Scientist: The target is a DnaJ homologue subfamily C member 28 conserved domain-containing protein from Sporosarcina, and the sequence here may be only one domain of it. The binder is a nanobody.
Target sequence: MENLKGFGKPLPKEYFSGDTFQHFQRIAKDAGYKPHWLKLQHEIFALVQKIDEDSLNEERAELEKRVETVNEKIAEHNKHCPPPMLKGRISLETLDRAKEIWK
Starting nanobody: DVQLQESGGGSVQAGGSLTLSCTASGLTPSPYAMGWYRQAPGKERELIATILTPRVIDYKDSVQGRFIITRDNTGDNTKSTVTLQMNRLKPEDTAVYYCNTANLDTFLQTWGQGTRVTVSS

This is the structural model for those sequences.
Amino acid sequence: MENLKGFGKPLPKEYFSGDTFQHFQRIAKDAGYKPHWLKLQHEIFALVQKIDEDSLNEERAELEKRVETVNEKIAEHNKHCPPPMLKGRISLETLDRAKEIWK
Amino acid sequence: DVQLQESGGGSVQAGGSLTLSCTASGLTPSPYAMGWYRQAPGKERELIATILTPRVIDYKDSVQGRFIITRDNTGDNTKSTVTLQMNRLKPEDTAVYYCNTANLDTFLQTWGQGTRVTVSS
Repeated sequence: MENLKGFGKPLPKEYFSGDTFQHFQRIAKDAGYKPHWLKLQHEIFALVQKIDEDSLNEERAELEKRVETVNEKIAEHNKHCPPPMLKGRISLETLDRAKEIWK
Repeated sequence: DVQLQESGGGSVQAGGSLTLSCTASGLTPSPYAMGWYRQAPGKERELIATILTPRVIDYKDSVQGRFIITRDNTGDNTKSTVTLQMNRLKPEDTAVYYCNTANLDTFLQTWGQGTRVTVSS
């Protein structure tokens, strides 16, 4: 049970994060490079936006199925992304937040 | 694994020039940014120059116009060499200079062992 010492531990020192991450992300953007995990991020963002747009016009059960599908894609993103890019699952109650996180 | 070989450090009088070189080997088919950091005694390590392609280069303001970073890839995509031409050196440029690679797909980075540059008055 108490493996919690390792839970939430800092990233290994060989990974860049924080301000260094933003610097190198800008460098990649200037070069026109889009890693696979970033393509997934943009795809997830588009799906979240679409669910939000449709939220007044679809039944909740259908929207929840779409959210579940997005969460499966989030799991795929998290398998491929660098650790600093790990992002949480979404729900219908958190769509506004999700749009900011996945932007 | 990526390995870095640095060279070119040493001592020079103010106003002089030095060229640092760093060869990375073991590169995978990922984009790698390469660059130079430096650390003066008692200071934090600071990023001074980064290069991804000949058109994607960034310099810290304190070295802009004096330092020139260039990079070549040989026909062997597993290796790359970066060069830092340091001109009009000042005593405040005295530091240990570290070569760095940053894999933009994995966020992994590799550091060189450092090469000392001393600029005397």
Which part of the target is the binder's site?

Colleague: Mostly the loops near its N-terminus, from E2 to F16, plus helix residues such as F21, F24, I27 and A31, with Y33, W37 and P82 to M85 close by. It is a greasy, aromatic surface with charges at K13 and E14 along one side. Residues in both chains are counted sequentially. Every structure and every verdict here is a computer prediction; no experiment has checked them. The starting design has no reliable predicted placement on the target.

Scientist: Start with D58S+A102M+D105N, the first in CDR2 and the others in CDR3. Would they tighten or loosen the grip on the target?

Colleague: Loosen it, by prediction, so the starting design stays the reference. Neither version is placed reliably, so no contacts explain the result, and the three mutations can't be separated.

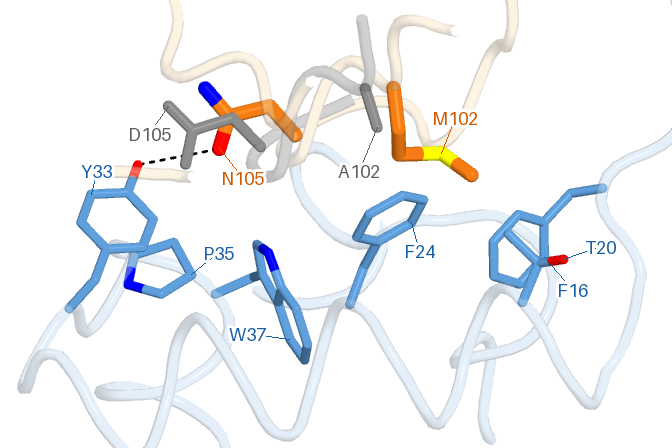
D105N and A102M, with the old side chains in gray, the new ones in orange and the target's F16, T20, F24, Y33, P35 and W37 in blue. The close-ups each come from a single predicted structure, whose polar contacts are dashed; only those that persist from model to model count as bonds in the text.

Scientist: Predict the consequence of L108R, in CDR3, for target engagement.

Colleague: Probably no change in engagement. The reference is kept. Again there is no dependable placement before or after, so what arginine does at this position remains open.

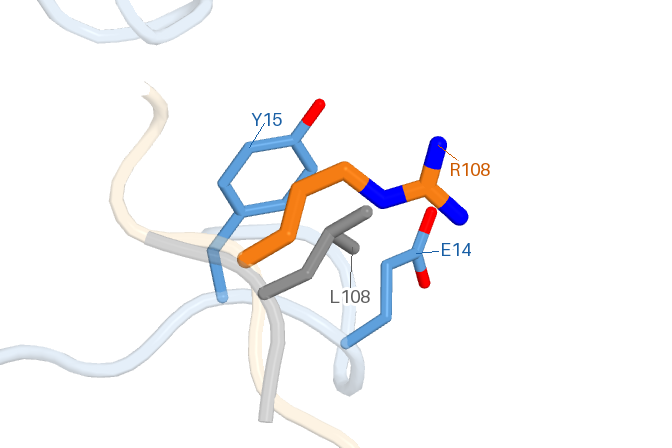
L108R, shown with the target's E14 and Y15.

Scientist: Would the binder bind better or worse after Q109M, also in CDR3?

Colleague: Better, according to the prediction, and M109 enters the reference. The design now has a usable pose: M109 lies against the target's E14, F16 and T20, and its backbone hydrogen-bonds with the backbone of E14. As the only mutation, it gets the credit. A plausible reason is that methionine's nonpolar side chain suits F16 better than glutamine's polar one.

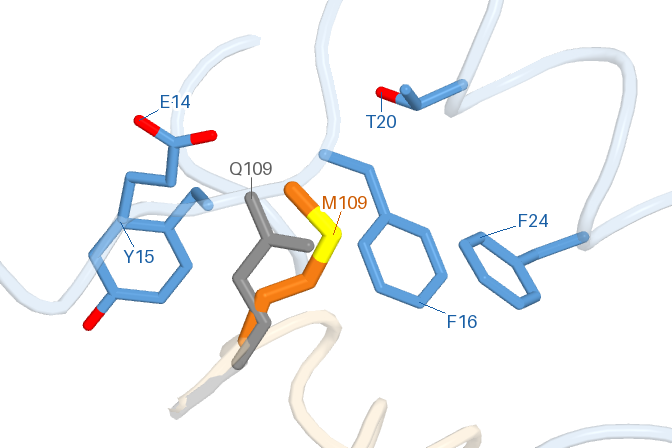
Q109M, with the old binder laid onto the new pose, near the target's E14, Y15, F16, T20 and F24.

Scientist: Say we engineered A102K into the binder's CDR3. Gain, loss, or no real change in binding?

Colleague: Loss, as modelled, and A102 stays. In the reference, A102 nestles against the target's F16 and F24. With lysine, the reliable placement disappears. A long, charged side chain probably sits badly beside two aromatic rings.

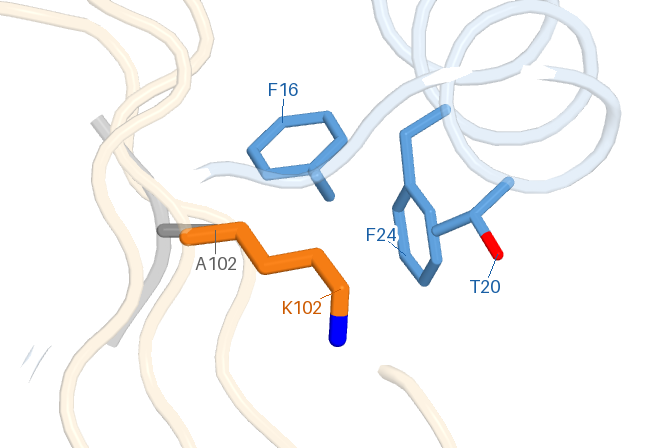
A102K, beside the target's F16, T20 and F24.

Scientist: Next is L52F+V56F+F107I+T110D, two mutations in CDR2 and two in CDR3. Tighter or looser?

Colleague: Tighter, the prediction says, and all four are carried forward. F52 keeps the target's I27 and adds A31. F56 keeps D30 and A31 but gives up I27. I107 holds its backbone hydrogen bond with F16 and trades F21 and W37 for Y15 and M85. D110 forms a salt bridge with K13, which T110 only grazed; opposite charges make that reasonable. The gain belongs to the set, not to any one member.

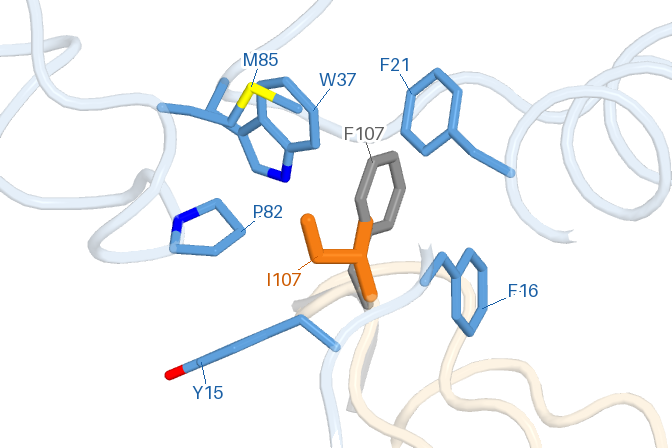
F107I, among the target's Y15, F16, F21, W37, P82 and M85.

Scientist: Predict the consequence of F56Y+N103V+D110N, one in CDR2 and two in CDR3.

Colleague: Probably stronger engagement, so these three join the reference. Y56 regains the target's I27, and its side chain hydrogen-bonds to the backbone of D30. V103 grazes F16 just as N103 did. N110 loses the salt bridge with K13, and the binder's D1 loses one there too. The design is still predicted to improve, so those charge pairs don't look essential. Elsewhere, F52 now reaches A28 and Y33.

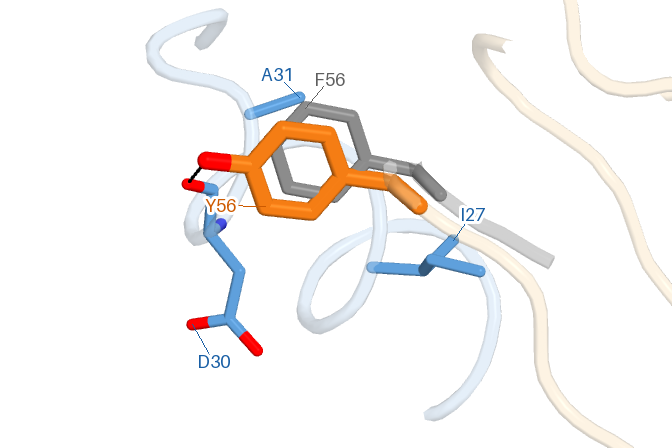
F56Y, with the target's I27, D30 and A31.

Scientist: Would the binder bind better or worse after Y56I+I107M+M109I+N110T?

Colleague: Far worse, apparently; the reference is unchanged. I56 loses the hydrogen bond to the target's D30 and the contact with I27. M107 no longer touches Y15 or P84. I109 swaps F24 for T20, while T110 merely brushes K13, as N110 did. F52 also withdraws from A28 and Y33. Isoleucine can't replace tyrosine's polar group, which may contribute, but four mutations changed together.

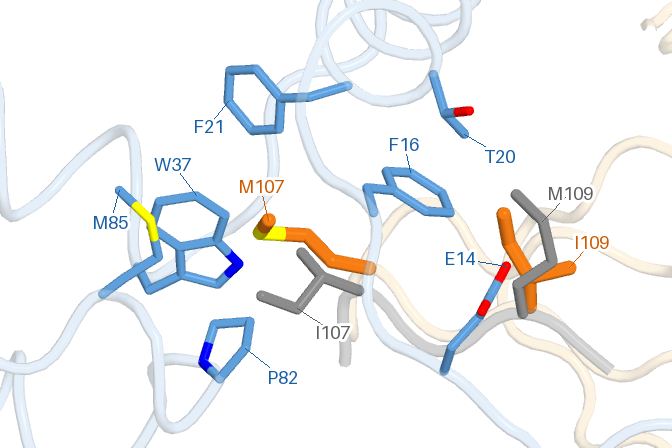
I107M and M109I, near the target's E14, F16, T20, F21, W37, P82 and M85.

Scientist: Say we engineered Y56F+V103N+L104I, one in CDR2 and two in CDR3. Gain, loss, or no real change?

Colleague: Gain, by prediction, and the trio is adopted. F56 loses tyrosine's hydrogen bond to the target's D30 but still covers I27, D30 and A31, so that bond seems dispensable. N103 is back to its original identity, still only skimming F16. I104 stays against F24, A28 and Y33, adds P35, and gains a hydrogen bond from its backbone to Q25. That shift may help, though the trial doesn't isolate it.

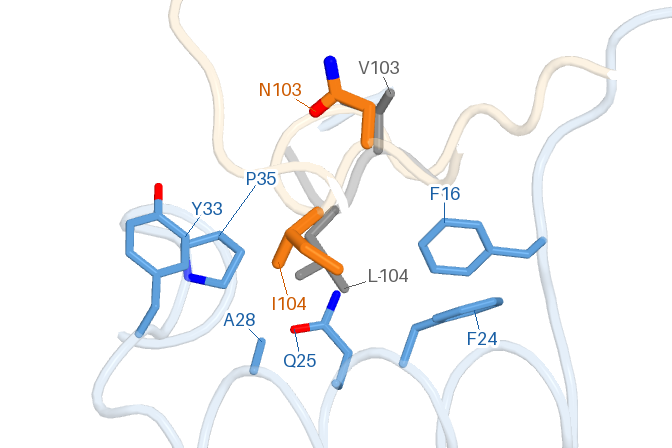
L104I and V103N, with the target's F16, F24, Q25, A28, Y33 and P35.

Scientist: Now three in CDR2: T50I+F52M+D58S. Would they tighten or loosen the grip?

Colleague: Loosen it, and by a large predicted margin, so none is kept. I50 loses a hydrogen bond to the target's H23, while still resting on F24 and I27. M52 lets go of A31 and Y33. S58 leaves H23 and only skims R26 and I27. Losing a polar link and an aromatic ring probably hurts, but the shares can't be divided.

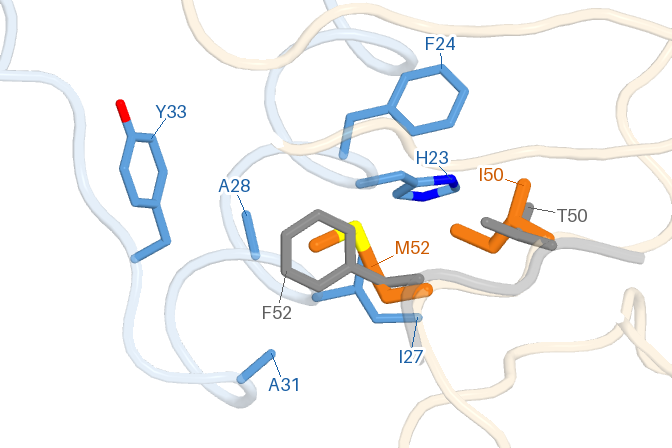
F52M and T50I, beside the target's H23, F24, I27, A28, A31 and Y33.

Scientist: Predict the consequence of T50A+I57Y+I104R+M109F, split between CDR2 and CDR3.

Colleague: Probably much weaker engagement; the reference holds. No reliable placement survives, so the contacts of T50, I104 and M109 are all in doubt, while I57 hardly met the target anyway. Putting arginine's charge where I104 meets the target's F24, A28 and P35 is a likely problem, but not a proven sole cause.

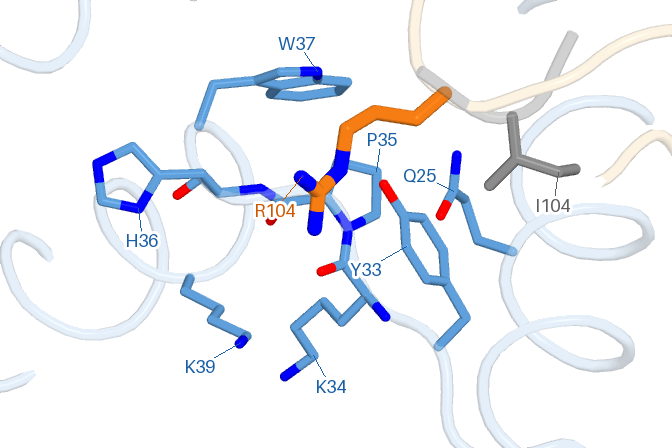
I104R, with the variant laid onto the earlier design's pose, near the target's Q25, Y33, K34, P35, H36, W37 and K39.

Scientist: Would the binder bind better or worse after A33L+D58W, in CDR1 and CDR2?

Colleague: Better, it is predicted, and both become part of the reference. L33 keeps the target's F24 and extends to I27, while W58 still lies against H23. T50 loses its hydrogen bond to H23, evidently a tolerable cost here. Leucine's larger nonpolar side chain is a sensible match for F24 and I27, but this pair alone doesn't show which mutation matters more.

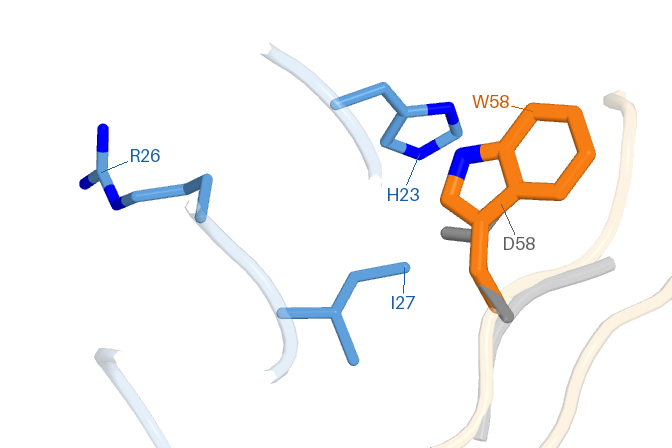
D58W, with the target's H23, R26 and I27.

Scientist: Say we engineered Y32N+F56V+W58D+I104L, spanning all three CDRs. Gain, loss, or no real change?

Colleague: Loss, as predicted, so the reference stays. Position 32 has no steady target contact either way. V56 swaps the target's D30 for I27. D58 hydrogen-bonds to H23 and touches I27, so that position hardly looks stripped. L104, however, loses F24, P35 and the backbone hydrogen bond to Q25. That may be the costliest change, but the mutations came together.

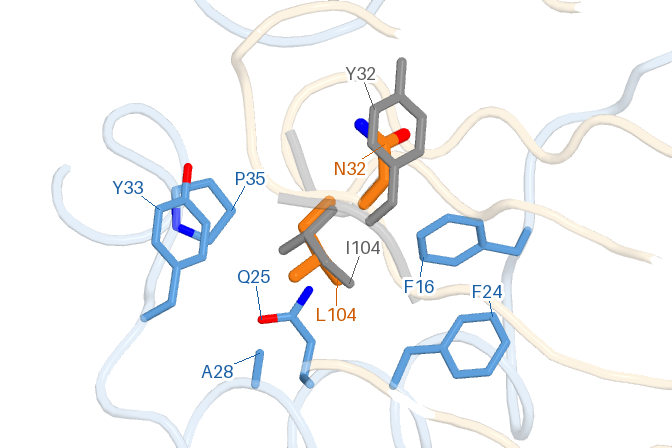
I104L and Y32N, near the target's F16, F24, Q25, A28, Y33 and P35.

Scientist: Consider A102Y+N103G+L108V, all in CDR3. Tighter or looser?

Colleague: Much looser, according to the prediction, and all three are dropped. The dependable pose is gone, and with it A102's contact with the target's F16 and F24 and L108's with Y15. Tyrosine is far bulkier than alanine, so crowding at 102 is a fair suspicion, no more.

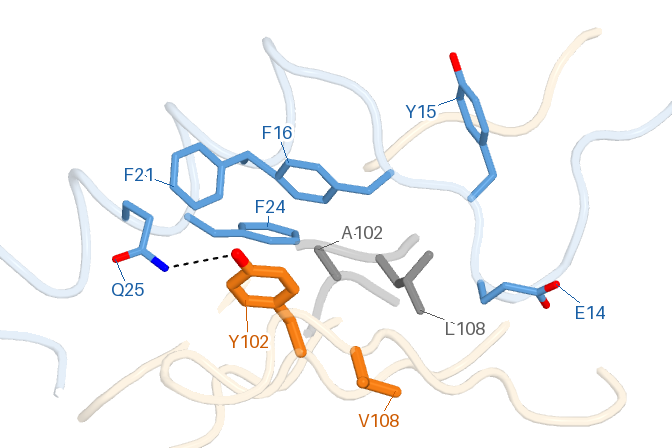
A102Y and L108V, with the target's E14, Y15, F16, F21, F24 and Q25.

Scientist: Predict the consequence of L33P+F52L+L108M, one mutation in each CDR.

Colleague: Probably weaker engagement, leaving the reference as it was. P33 loses the target's I27. L52 touches I27 but abandons A28, A31 and Y33, perhaps because leucine lacks phenylalanine's broad ring. M108 actually spreads from Y15 onto K13 and E14, so added contact there doesn't rescue the design.

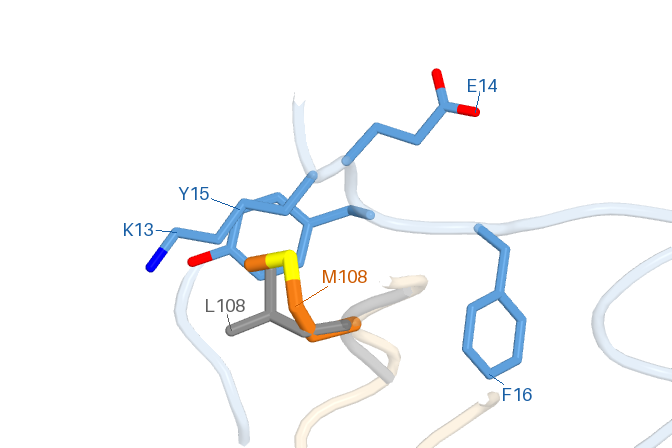
L108M, beside the target's K13, E14, Y15 and F16.

Scientist: Would the binder bind better or worse after M109F alone?

Colleague: Far worse, in the prediction, so M109 remains. F109 keeps the backbone hydrogen bond with the target's E14, still meets E14 and F16, and adds T20 and F24. The only listed loss is the backbone hydrogen bond between the binder's G112 and L11. The contacts don't really account for so large a drop; a rigid ring may simply fit less well than flexible methionine.

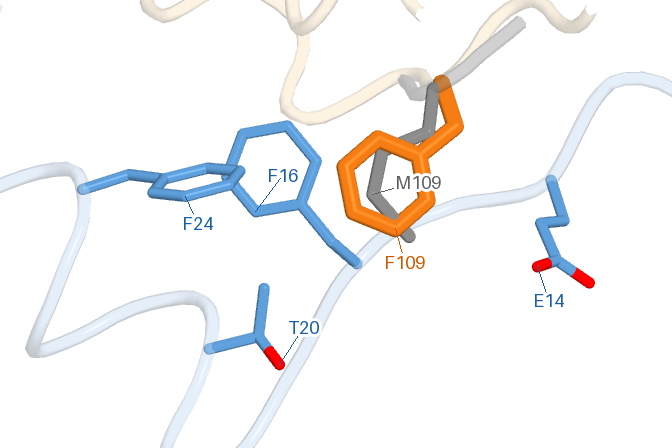
M109F, with the target's E14, F16, T20 and F24.

Scientist: Say we engineered A102P+I107L into CDR3. Gain, loss, or no real change?

Colleague: A large loss, by prediction, and neither is kept. P102 still touches the target's F16 and F24. L107 keeps its backbone hydrogen bond with F16 but loses Y15 and P84. Nearby, I104 lets go of A28 and its backbone hydrogen bond to Q25. The damage extends beyond the mutated positions, and its source can't be assigned.

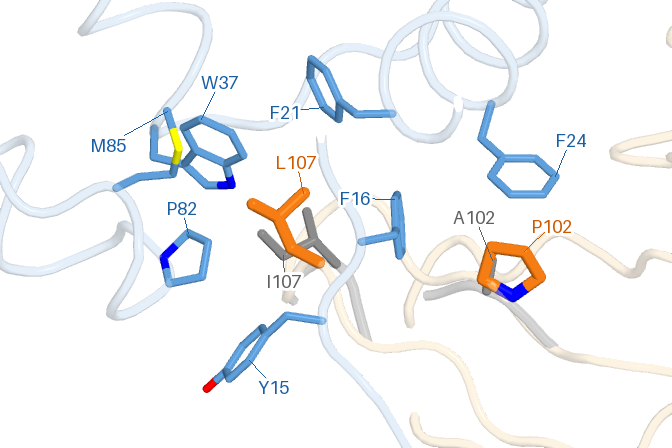
I107L and A102P, near the target's Y15, F16, F21, F24, W37, P82 and M85.

Scientist: And L33S, in CDR1: would it tighten or loosen the grip?

Colleague: Loosen it, with a large predicted effect, so L33 stays. S33 still meets the target's F24 but not I27. Serine is smaller and more polar, a poor substitute on a greasy patch. Because it is a single mutation, this is direct predicted support for leucine.

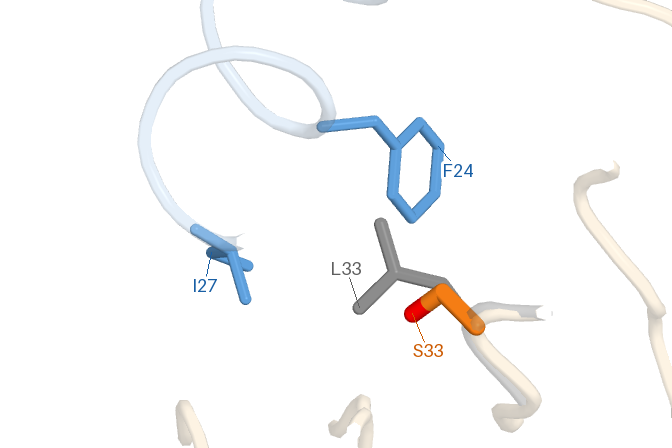
L33S, with the target's F24 and I27.

Scientist: Which design finishes on top, then?

Colleague: The one that took in A33L+D58W. It is predicted to bind far better than the start, with a confident pose. Against the start it carries A33L, L52F, V56F, D58W, L104I, F107I, Q109M and T110N.
Final design: DVQLQESGGGSVQAGGSLTLSCTASGLTPSPYLMGWYRQAPGKERELIATIFTPRFIWYKDSVQGRFIITRDNTGDNTKSTVTLQMNRLKPEDTAVYYCNTANIDTILMNWGQGTRVTVSS

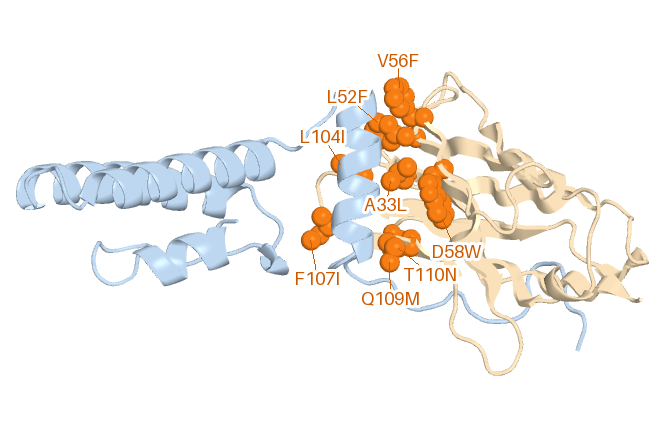
The whole final complex, with the target in pale blue, the binder in pale orange and the side chains that differ from the start as orange spheres.

Scientist: What does this target want from a binder?

Colleague: The predictions favor a greasy CDR surface with close-fitting shapes. At 33, leucine suits the target's F24 and I27; serine alone is strongly disfavored. At 52, phenylalanine spans A28, A31 and Y33, and designs with methionine or leucine there fall back. At 56, an aromatic ring, phenylalanine or tyrosine, serves I27, D30 and A31 better than the aliphatic versions tried later, though always in mixed sets.

In CDR3, keep 102 small: lysine alone hurts, and the sets with methionine, tyrosine or proline also lose. Isoleucine is favored at 104, by F24 and P35, and at 107, between F16 and W37, again on combined evidence. Methionine at 109 has the clearest support, since glutamine and phenylalanine were each compared with it alone.

Polar contacts frame this core: D105 with Y33, R45 with E14, D1 with K13 and R116 with E2. None was tested alone, and designs improved even without the K13 bridge. What to avoid is charge or extra bulk against F16 and F24, and the assumption that more contact means tighter binding: M109F touches more of the target and is still predicted to be far worse.